Reshaping a minibinder against acetolactate synthase

The target is acetolactate synthase from Rhodobacterales, or possibly one domain of it: MIYKTLAPITLALVATAATAQEVIVPSGIDVQLYDVILEPATQTARFRFHAPDIGGENGVSFAQAVPDIQYLCDEIVVPGLAENGWMGGDVVISLSANKVAFGVAHPETIQYFQPFSIQAGACMWEDF

The starting design is a 64-residue minibinder: RKFLYDSPKLVIKIDKEDFEKAVDEVIEILDEKDIGFEKSIHEFDGKKKAIFELFDDDFIIIEA

Computed backbone of the complex, before any changes:
């Protein structure tokens, strides 16, 4: 697709998730999807989750969030992309302690982002 | 087809004791140059990585 159409697809995903969608992840922290960005030129879908309990003195570390991030990709993101007819192969999952806009630098916000490739309906963890 | 993880990378390898200082220096440089970015800190298996994704799809990676 050479034309990027975010409004109808993004709105449908947001509408089914609602602004208060809670996702159950292995660690038990609160996780809420707050943004989806589709980038056809790179065949990349970005799923941005708010997770207020990551990082900090007593928060969930990246290592502890690894199963959560994998779970989100496999169980939430892949099915959601398939429902919307998205055939791209790359996913970026972000967990952010605060809701932040993509495209604006927020250096003080604790964030974990992780790329995956989708292979046979599953997310394969990619190194940077 | 382009993949995000195939984008150009600048990898900086440092000692763990200098990791936080190096992260702060990269933030200062990018801010001074008005270059937009997102930052992710990965600590796993005793290793530290700071991943800077620049909004032109370039990466800066600090490894300790």
């Amino acid at each position: 697709m050479i034309y990027k159409t975010l409004a109808p697809i993004t709105l449908a995903l947001v509408a089914t998730a609602a602004t208060a969608q809670e996702v159950i992840v292995p660690s038990g922290i609160d996780v809420q999807l707050y943004d989806v960005i589709l980038e056809p030129a790179t065949q990349t879908a970005r799923f941005r989750f708010h997770a207020p309990d990551i990082g900090g003195e007593n928060g969930v570390s990246f290592a502890q969030a690894v199963p959560d991030i994998q779970y989100l990709c496999d169980e939430i993101v892949v099915p959601g992309l398939a429902e919307n007819g998205w055939m791209g192969g790359d996913v970026v999952i972000s967990l952010s302690a605060n809701k932040v806009a993509f495209g604006v630098a927020h250096p003080e916000t604790i964030q974990y982002f992780q790329p995956f490739s989708i292979q046979a309906g599953a997310c394969m963890w990619e190194d940077f | 087809r382009k993949f995000l993880y195939d984008s150009p990378k600048l990898v900086i390898k440092i000692d763990k004791e200098d990791f936080e200082k190096a992260v702060d220096e990269v933030i200062e440089i990018l801010d001074e140059k008005d270059i937009g970015f997102e930052k992710s800190i990965h600590e796993f298996d005793g290793k530290k990585k700071a991943i800077f994704e620049l909004f032109d799809d370039d990466f800066i990676i600090i490894e300790a």

The site combines target strands bearing R46, R48, D90, V92 and Q111 to P115 with a loop running through F102 to P107, a helical patch at F62 and A63, and the terminal F128. The binder meets it mainly with its first helix and its second and third strands. All structures and binding effects described here are computed, not measured. Every swap is in the binder, and each variant is built from and compared with the current lead, initially the starting design.

The K39→G, I61→V mutant is predicted to bind much less avidly than the current lead. Binder K39 rests on target P107 and hydrogen-bonds to its backbone, while binder I61 lies against target F128. Both swaps remove packing surface, and glycine may also loosen the second strand, but no reliable complex emerges to separate these effects.

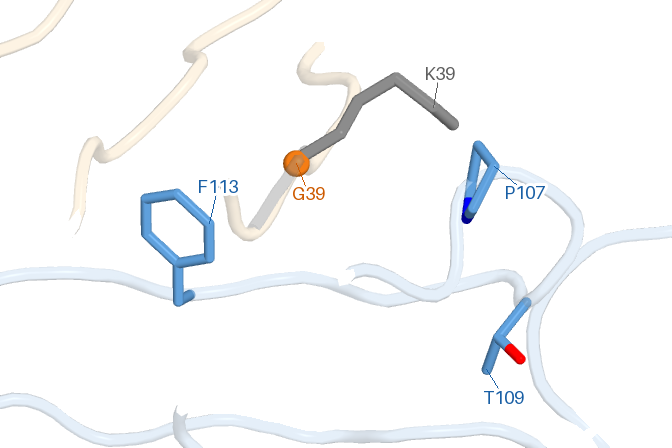
K39→G near target P107, T109 and F113, superposed on the earlier pose, with the old side chain gray, the new one orange and target residues blue. Here and below, any dashes link polar atoms that lie close in one sampled model; some don't hold up in repeat predictions, and the text doesn't count them.

Together, K9→S, E38→K and H42→R leave the predicted hold far looser. Binder K9 only grazes the target, H42 sits against target F62 and F128, and E38 forms a salt bridge with target R48. Lysine would turn that attraction into repulsion, a plausible cause, although the variant's placement is uncertain.

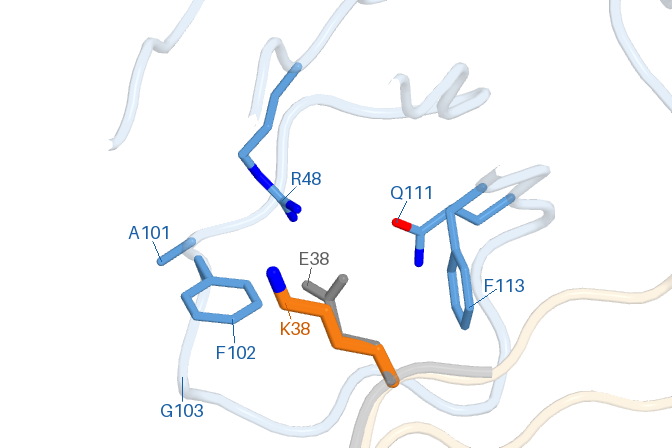
E38→K superposed on the earlier pose, near target R48, F102 and Q111.

Where K2→G and E38→D are made, computed affinity slips sharply, and no convincing pose is found. Glycine gives up the binder's contact with target T42 and favors helix poorly. Aspartate keeps the charge but, being one carbon shorter, may fail to reach target R48 or cover F102.

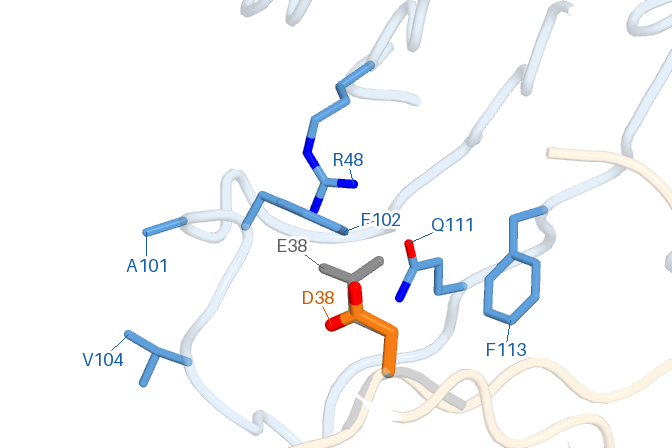
E38→D overlaid on the earlier pose, near target R48 and F102.

In terms of predicted binding, L4→V, F44→E and E53→L make the binder inferior to the current lead. Binder position 4 loses its faint contacts, and position 44 leaves target A63. Binder L53 still touches target F113 but cannot keep the salt bridge to R46. A new hydrogen bond from binder E38 to target Q111 apparently does not compensate.

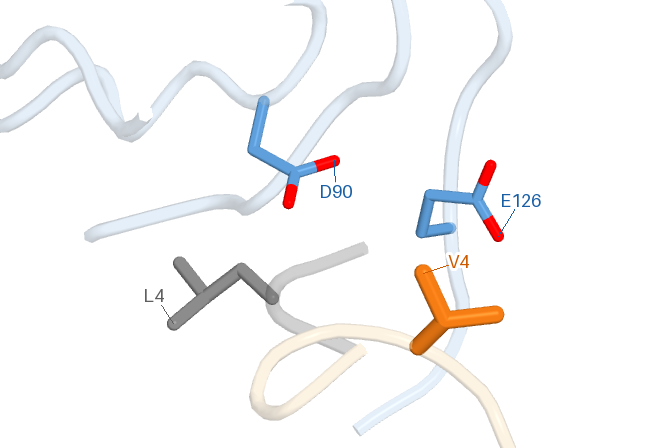
L4→V near target D90 and E126, with the old binder laid onto the new pose.

On this prediction, K9→L with E38→D would make binding much weaker, with no dependable pose. Since binder K9 hardly reaches target F128, suspicion again falls on the shortened acid, though it is never tested alone.

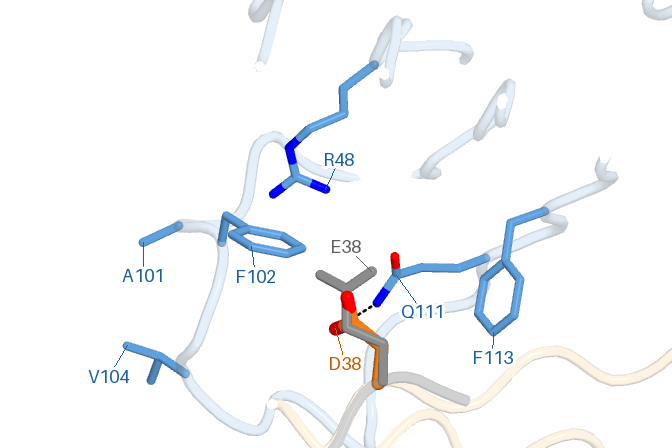
E38→D with target R48, F102 and F113.

In the E43→K, E53→T variant, modelled recognition of the target is poorer. Binder E43 merely brushes target F62 and A63, whereas E53 pairs with target R46. Threonine is short and uncharged, so losing that pairing is a reasonable explanation, but the complex is too uncertain to confirm it.

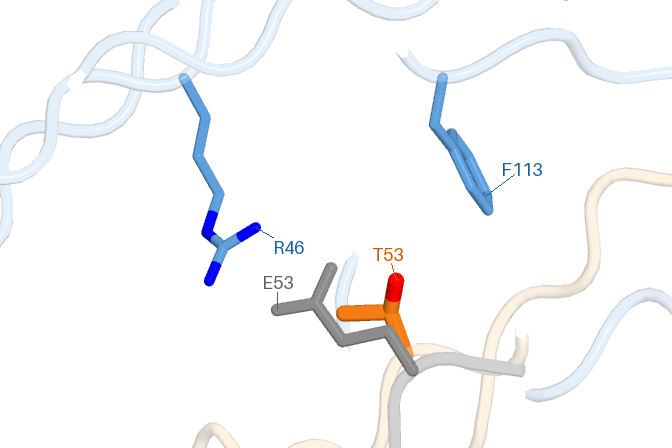
E53→T with target R46 and F113.

The K39→L, F55→N mutant is expected to bind far less avidly than the current lead and cannot be placed reliably. Leucine alters the binder's contact with target P107. Asparagine replaces a ring lying across target F102, G103 and V104 with a small polar group, probably a poor match for that nonpolar loop.

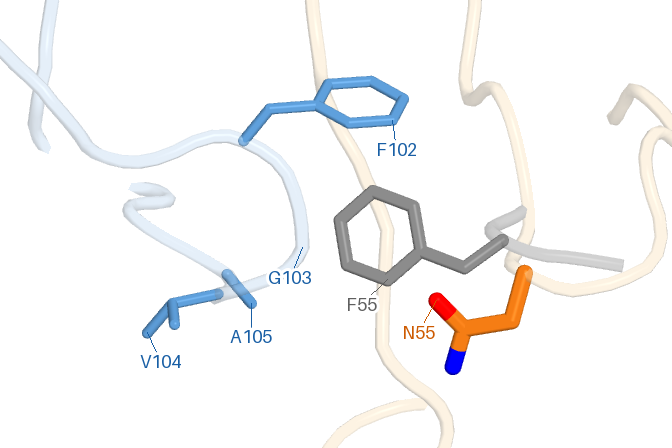
F55→N superposed on the earlier pose, beside target F102 to A105.

Combining E43→R with F59→I leaves the computed hold much looser. The first swap reverses a charge at the binder's margin, and the second removes an aromatic partner of target F128. Without a trustworthy pose, either could be responsible.

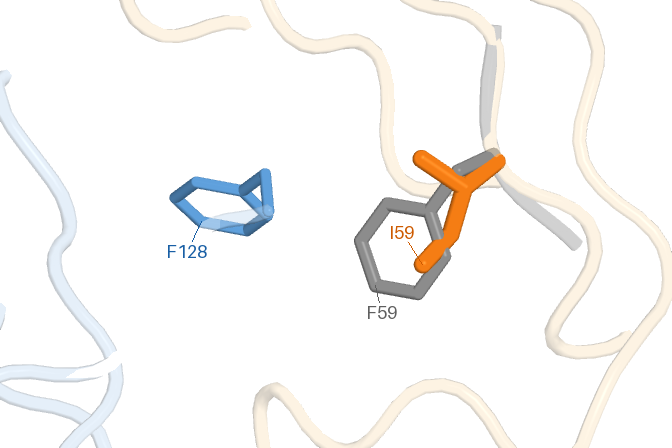
F59→I overlaid on the earlier pose, beside target F128.

Where F3→Y and F44→L are made, predicted affinity climbs steeply, and this variant becomes the current lead. Binder F3 touches only target D90; Y3 also lies against V92 and P115 and hydrogen-bonds to D90 through its own backbone. Binder L44 keeps the contact with target A63, and the backbone of binder K39 gains a bond to target Q111. A better-seated first helix may explain the gain, although the two swaps share the credit.

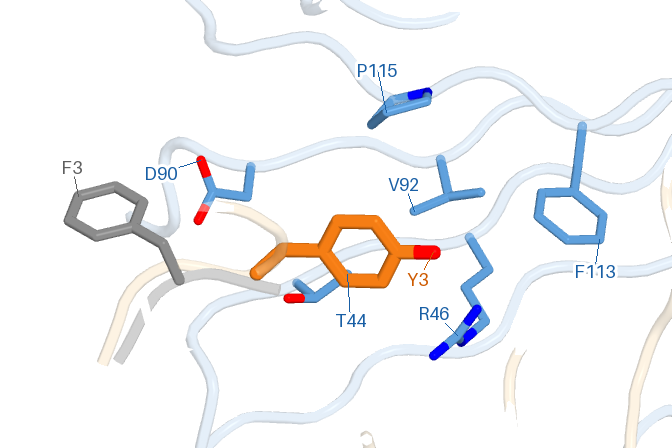
F3→Y among target D90, V92 and P115.

For binding, I51→F with F59→R presumably makes the binder inferior to the current lead. Binder F51 keeps both target partners, F113 and F128, but R59 scarcely reaches F128. Binder Y3 also loses target D90 and V92, which new contacts from binder L4 and K9 seem not to offset.

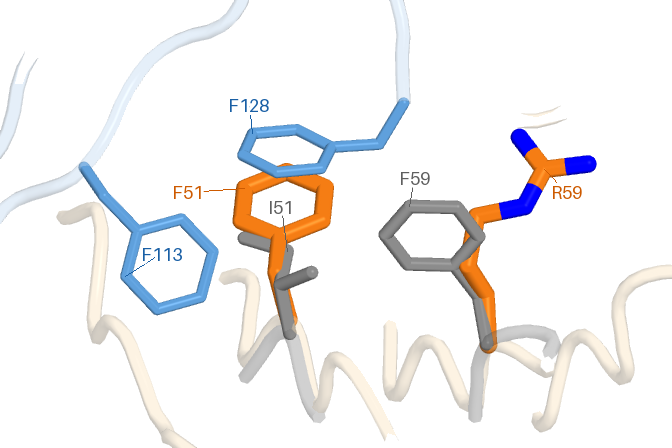
I51→F and F59→R with target F113 and F128.

On this prediction, I27→A with K49→N would make binding far weaker, leaving the pose unresolved. Binder I27 reaches from the second helix to target P107, and K49 hydrogen-bonds to the backbone of target F128. Both replacements may simply be too short.

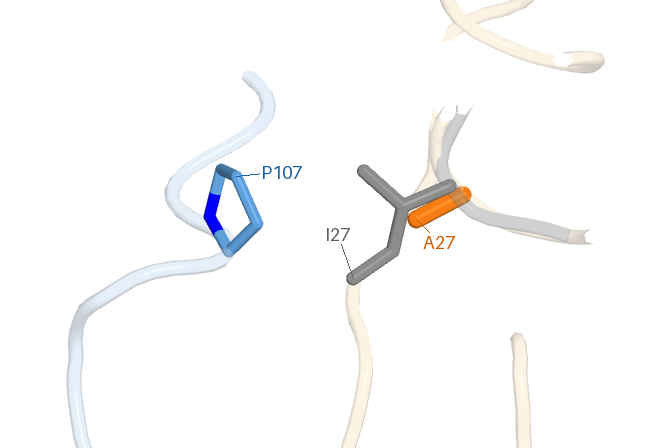
I27→A superposed on the earlier pose, near target P107.

In the F37→Y, H42→R variant, predicted recognition is better, and both swaps pass into the current lead. Binder Y37 stays on target A105, leaves P107 and forms a backbone-to-backbone hydrogen bond with G103. Binder E38 also gains a bond to the G103 backbone, while F55 lets go of target V104. Binder R42 retains histidine's contacts with target F62, F113 and F128. The gain may therefore come from a closer fit to the loop, and arginine now looks an unlikely sole cause of the earlier loss alongside E38→K.

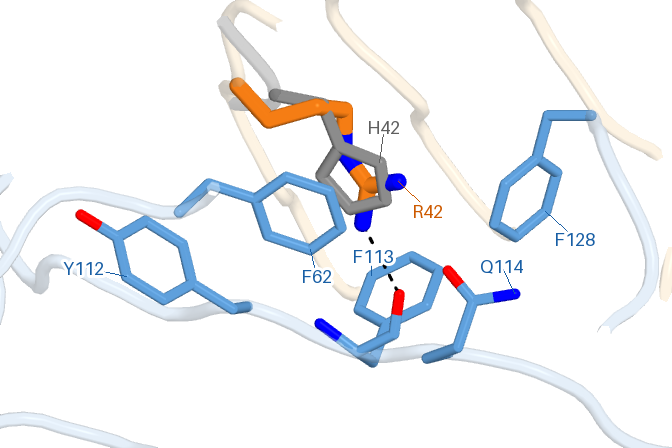
H42→R among target F62, F113 and F128.

The L44→K, I51→P mutant should, by the model, bind far less avidly than the current lead, and no credible complex forms. Lysine brings charge to the nonpolar patch at target F62 and A63. Proline, lacking a backbone NH, probably disrupts the binder's third strand where I51 meets target F113 and F128.

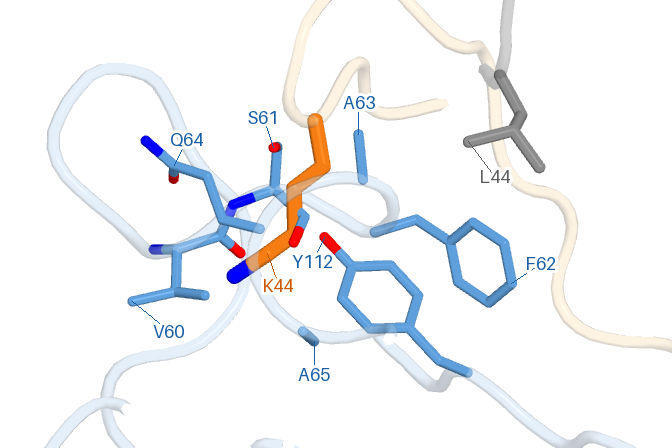
L44→K overlaid on the earlier pose, near target F62 and A63.

K49→A with F59→A leaves the predicted hold far looser. Neither alanine keeps a stable contact, so target F128 loses both a backbone hydrogen bond and an aromatic neighbor. Binder L4 also parts from F128, and Y3 from target V92 and P115, suggesting that these parts of the interface support each other.

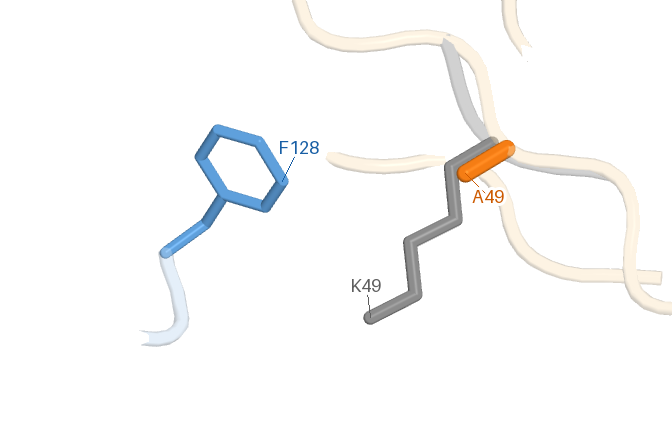
K49→A beside target F128.

Where K2→L and F59→H are made, computed affinity falls steeply. Binder position 2 remains marginal and H59 still lies on target F128, so the local contacts explain little. The clearer change is at binder Y3, which loses its hydrogen bond to target D90 and its contacts with V92 and P115.

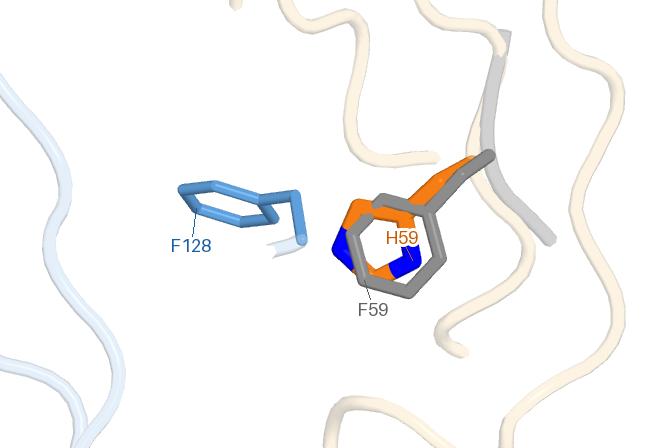
F59→H beside target F128.

In terms of predicted binding, Y3→R, E38→A and L44→M make the binder greatly inferior to the current lead, and the pose shifts. Binder R3 forms salt bridges with target D90 and E126 but abandons V92 and P115. Binder A38 keeps only target F113, losing R48, F102, G103 and Q111, while M44 moves from target A63 toward V66. New charge pairs do not appear to repay the lost network.

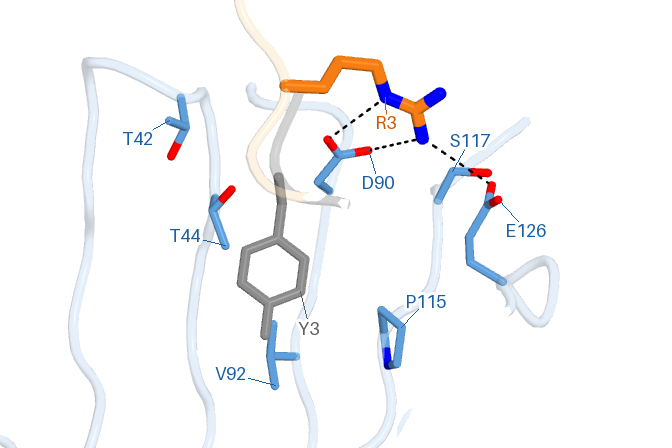
Y3→R among target D90, V92, P115 and E126.

On this prediction, Y3→D with E53→W would make binding weaker. Binder D3 makes no lasting contact, perhaps repelled by target D90. Binder W53 trades the R46 salt bridge for broad contact with target V92, F113, P115 and F128, while binder E38 loses its bonds to target G103 and Q111. Tryptophan evidently finds room, but its own worth cannot be separated from the loss of tyrosine.

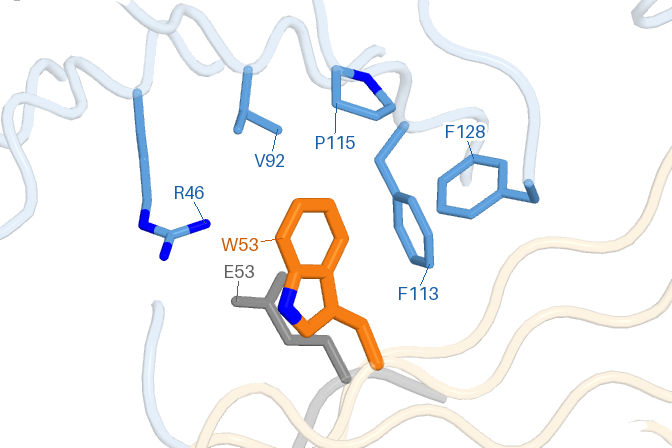
E53→W among target R46, V92, F113, P115 and F128.

In the R42→E, E43→Q, E63→L variant, modelled recognition is much poorer and the pose is undetermined. Binder positions 43 and 63 have little or no contact, which points to position 42. Glutamate would suit the rings of target F62 and F128 less well than histidine or arginine, and its side chain cannot donate a hydrogen bond to the F113 backbone.

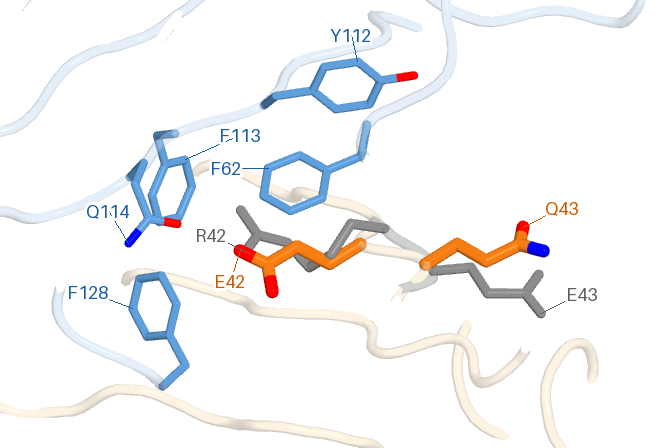
R42→E and E43→Q superposed on the earlier pose, near target F62, F113 and F128.

The I27→F, D58→G, E63→I mutant is predicted to bind more avidly than the current lead and replaces it. Binder F27 stays on target P107, a good partner for an aromatic face, while positions 58 and 63 remain off the interface. Binder K39 shifts from P107 to the backbones of target H106 and T109, and R42 adds target Y112, although binder S40 loses its bond to the Q111 backbone. The ring may drive this rearrangement, but indirect effects of the other swaps cannot be excluded.

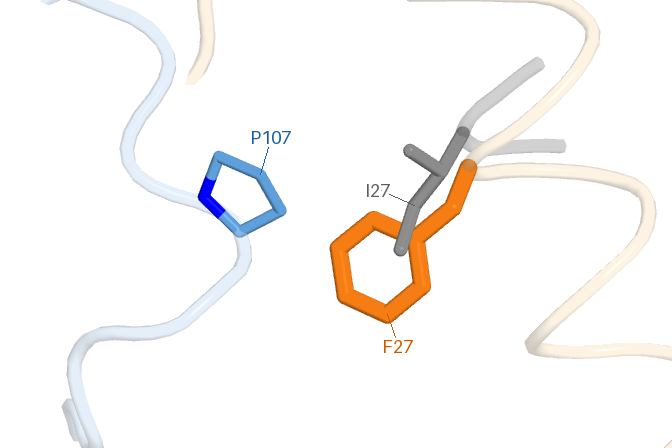
I27→F beside target P107.

This variant is the best design overall, with a confidently modelled interface and predicted binding far better than at the start. It carries F3→Y, I27→F, F37→Y, H42→R, F44→L, D58→G and E63→I: RKYLYDSPKLVIKIDKEDFEKAVDEVFEILDEKDIGYEKSIRELDGKKKAIFELFDDGFIIIIA

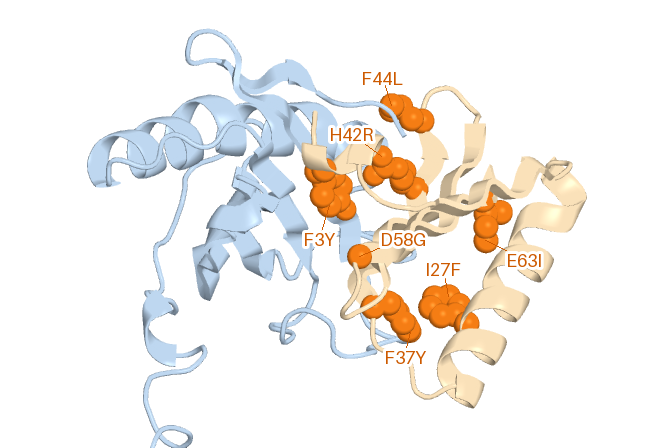
The final complex, with the target pale blue, the binder pale orange and side chains that differ from the start as orange spheres.

Because the swaps come in groups, the preferences at single positions remain inferences. The predictions favor a binder whose second strand is densely hydrogen-bonded to the target: Y37 and E38 to G103, K39 to H106, T109 and Q111, and S40 and R42 to F113. They favor full-length glutamates at binder positions 38 and 53, opposite target R48 and R46. Around this core they favor tyrosine at binder position 3 over target D90, V92 and P115, a large nonpolar residue at 27 against target P107, leucine at 44 against target A63, and phenylalanine at 55 on the target loop. Target F128 is best enclosed by nonpolar side chains such as binder L4, I51 and I62, with K49 bonding to its backbone. Binder F59 is worth keeping too, since every variant replacing it fares worse, even though it is not among the final contacts.

The predictions disfavor shortening, neutralizing or reversing the two glutamates, placing charge at binder positions 3 or 44 or an acid at 42, putting glycine or proline in the contacting strands, and trimming the side chains around target F128.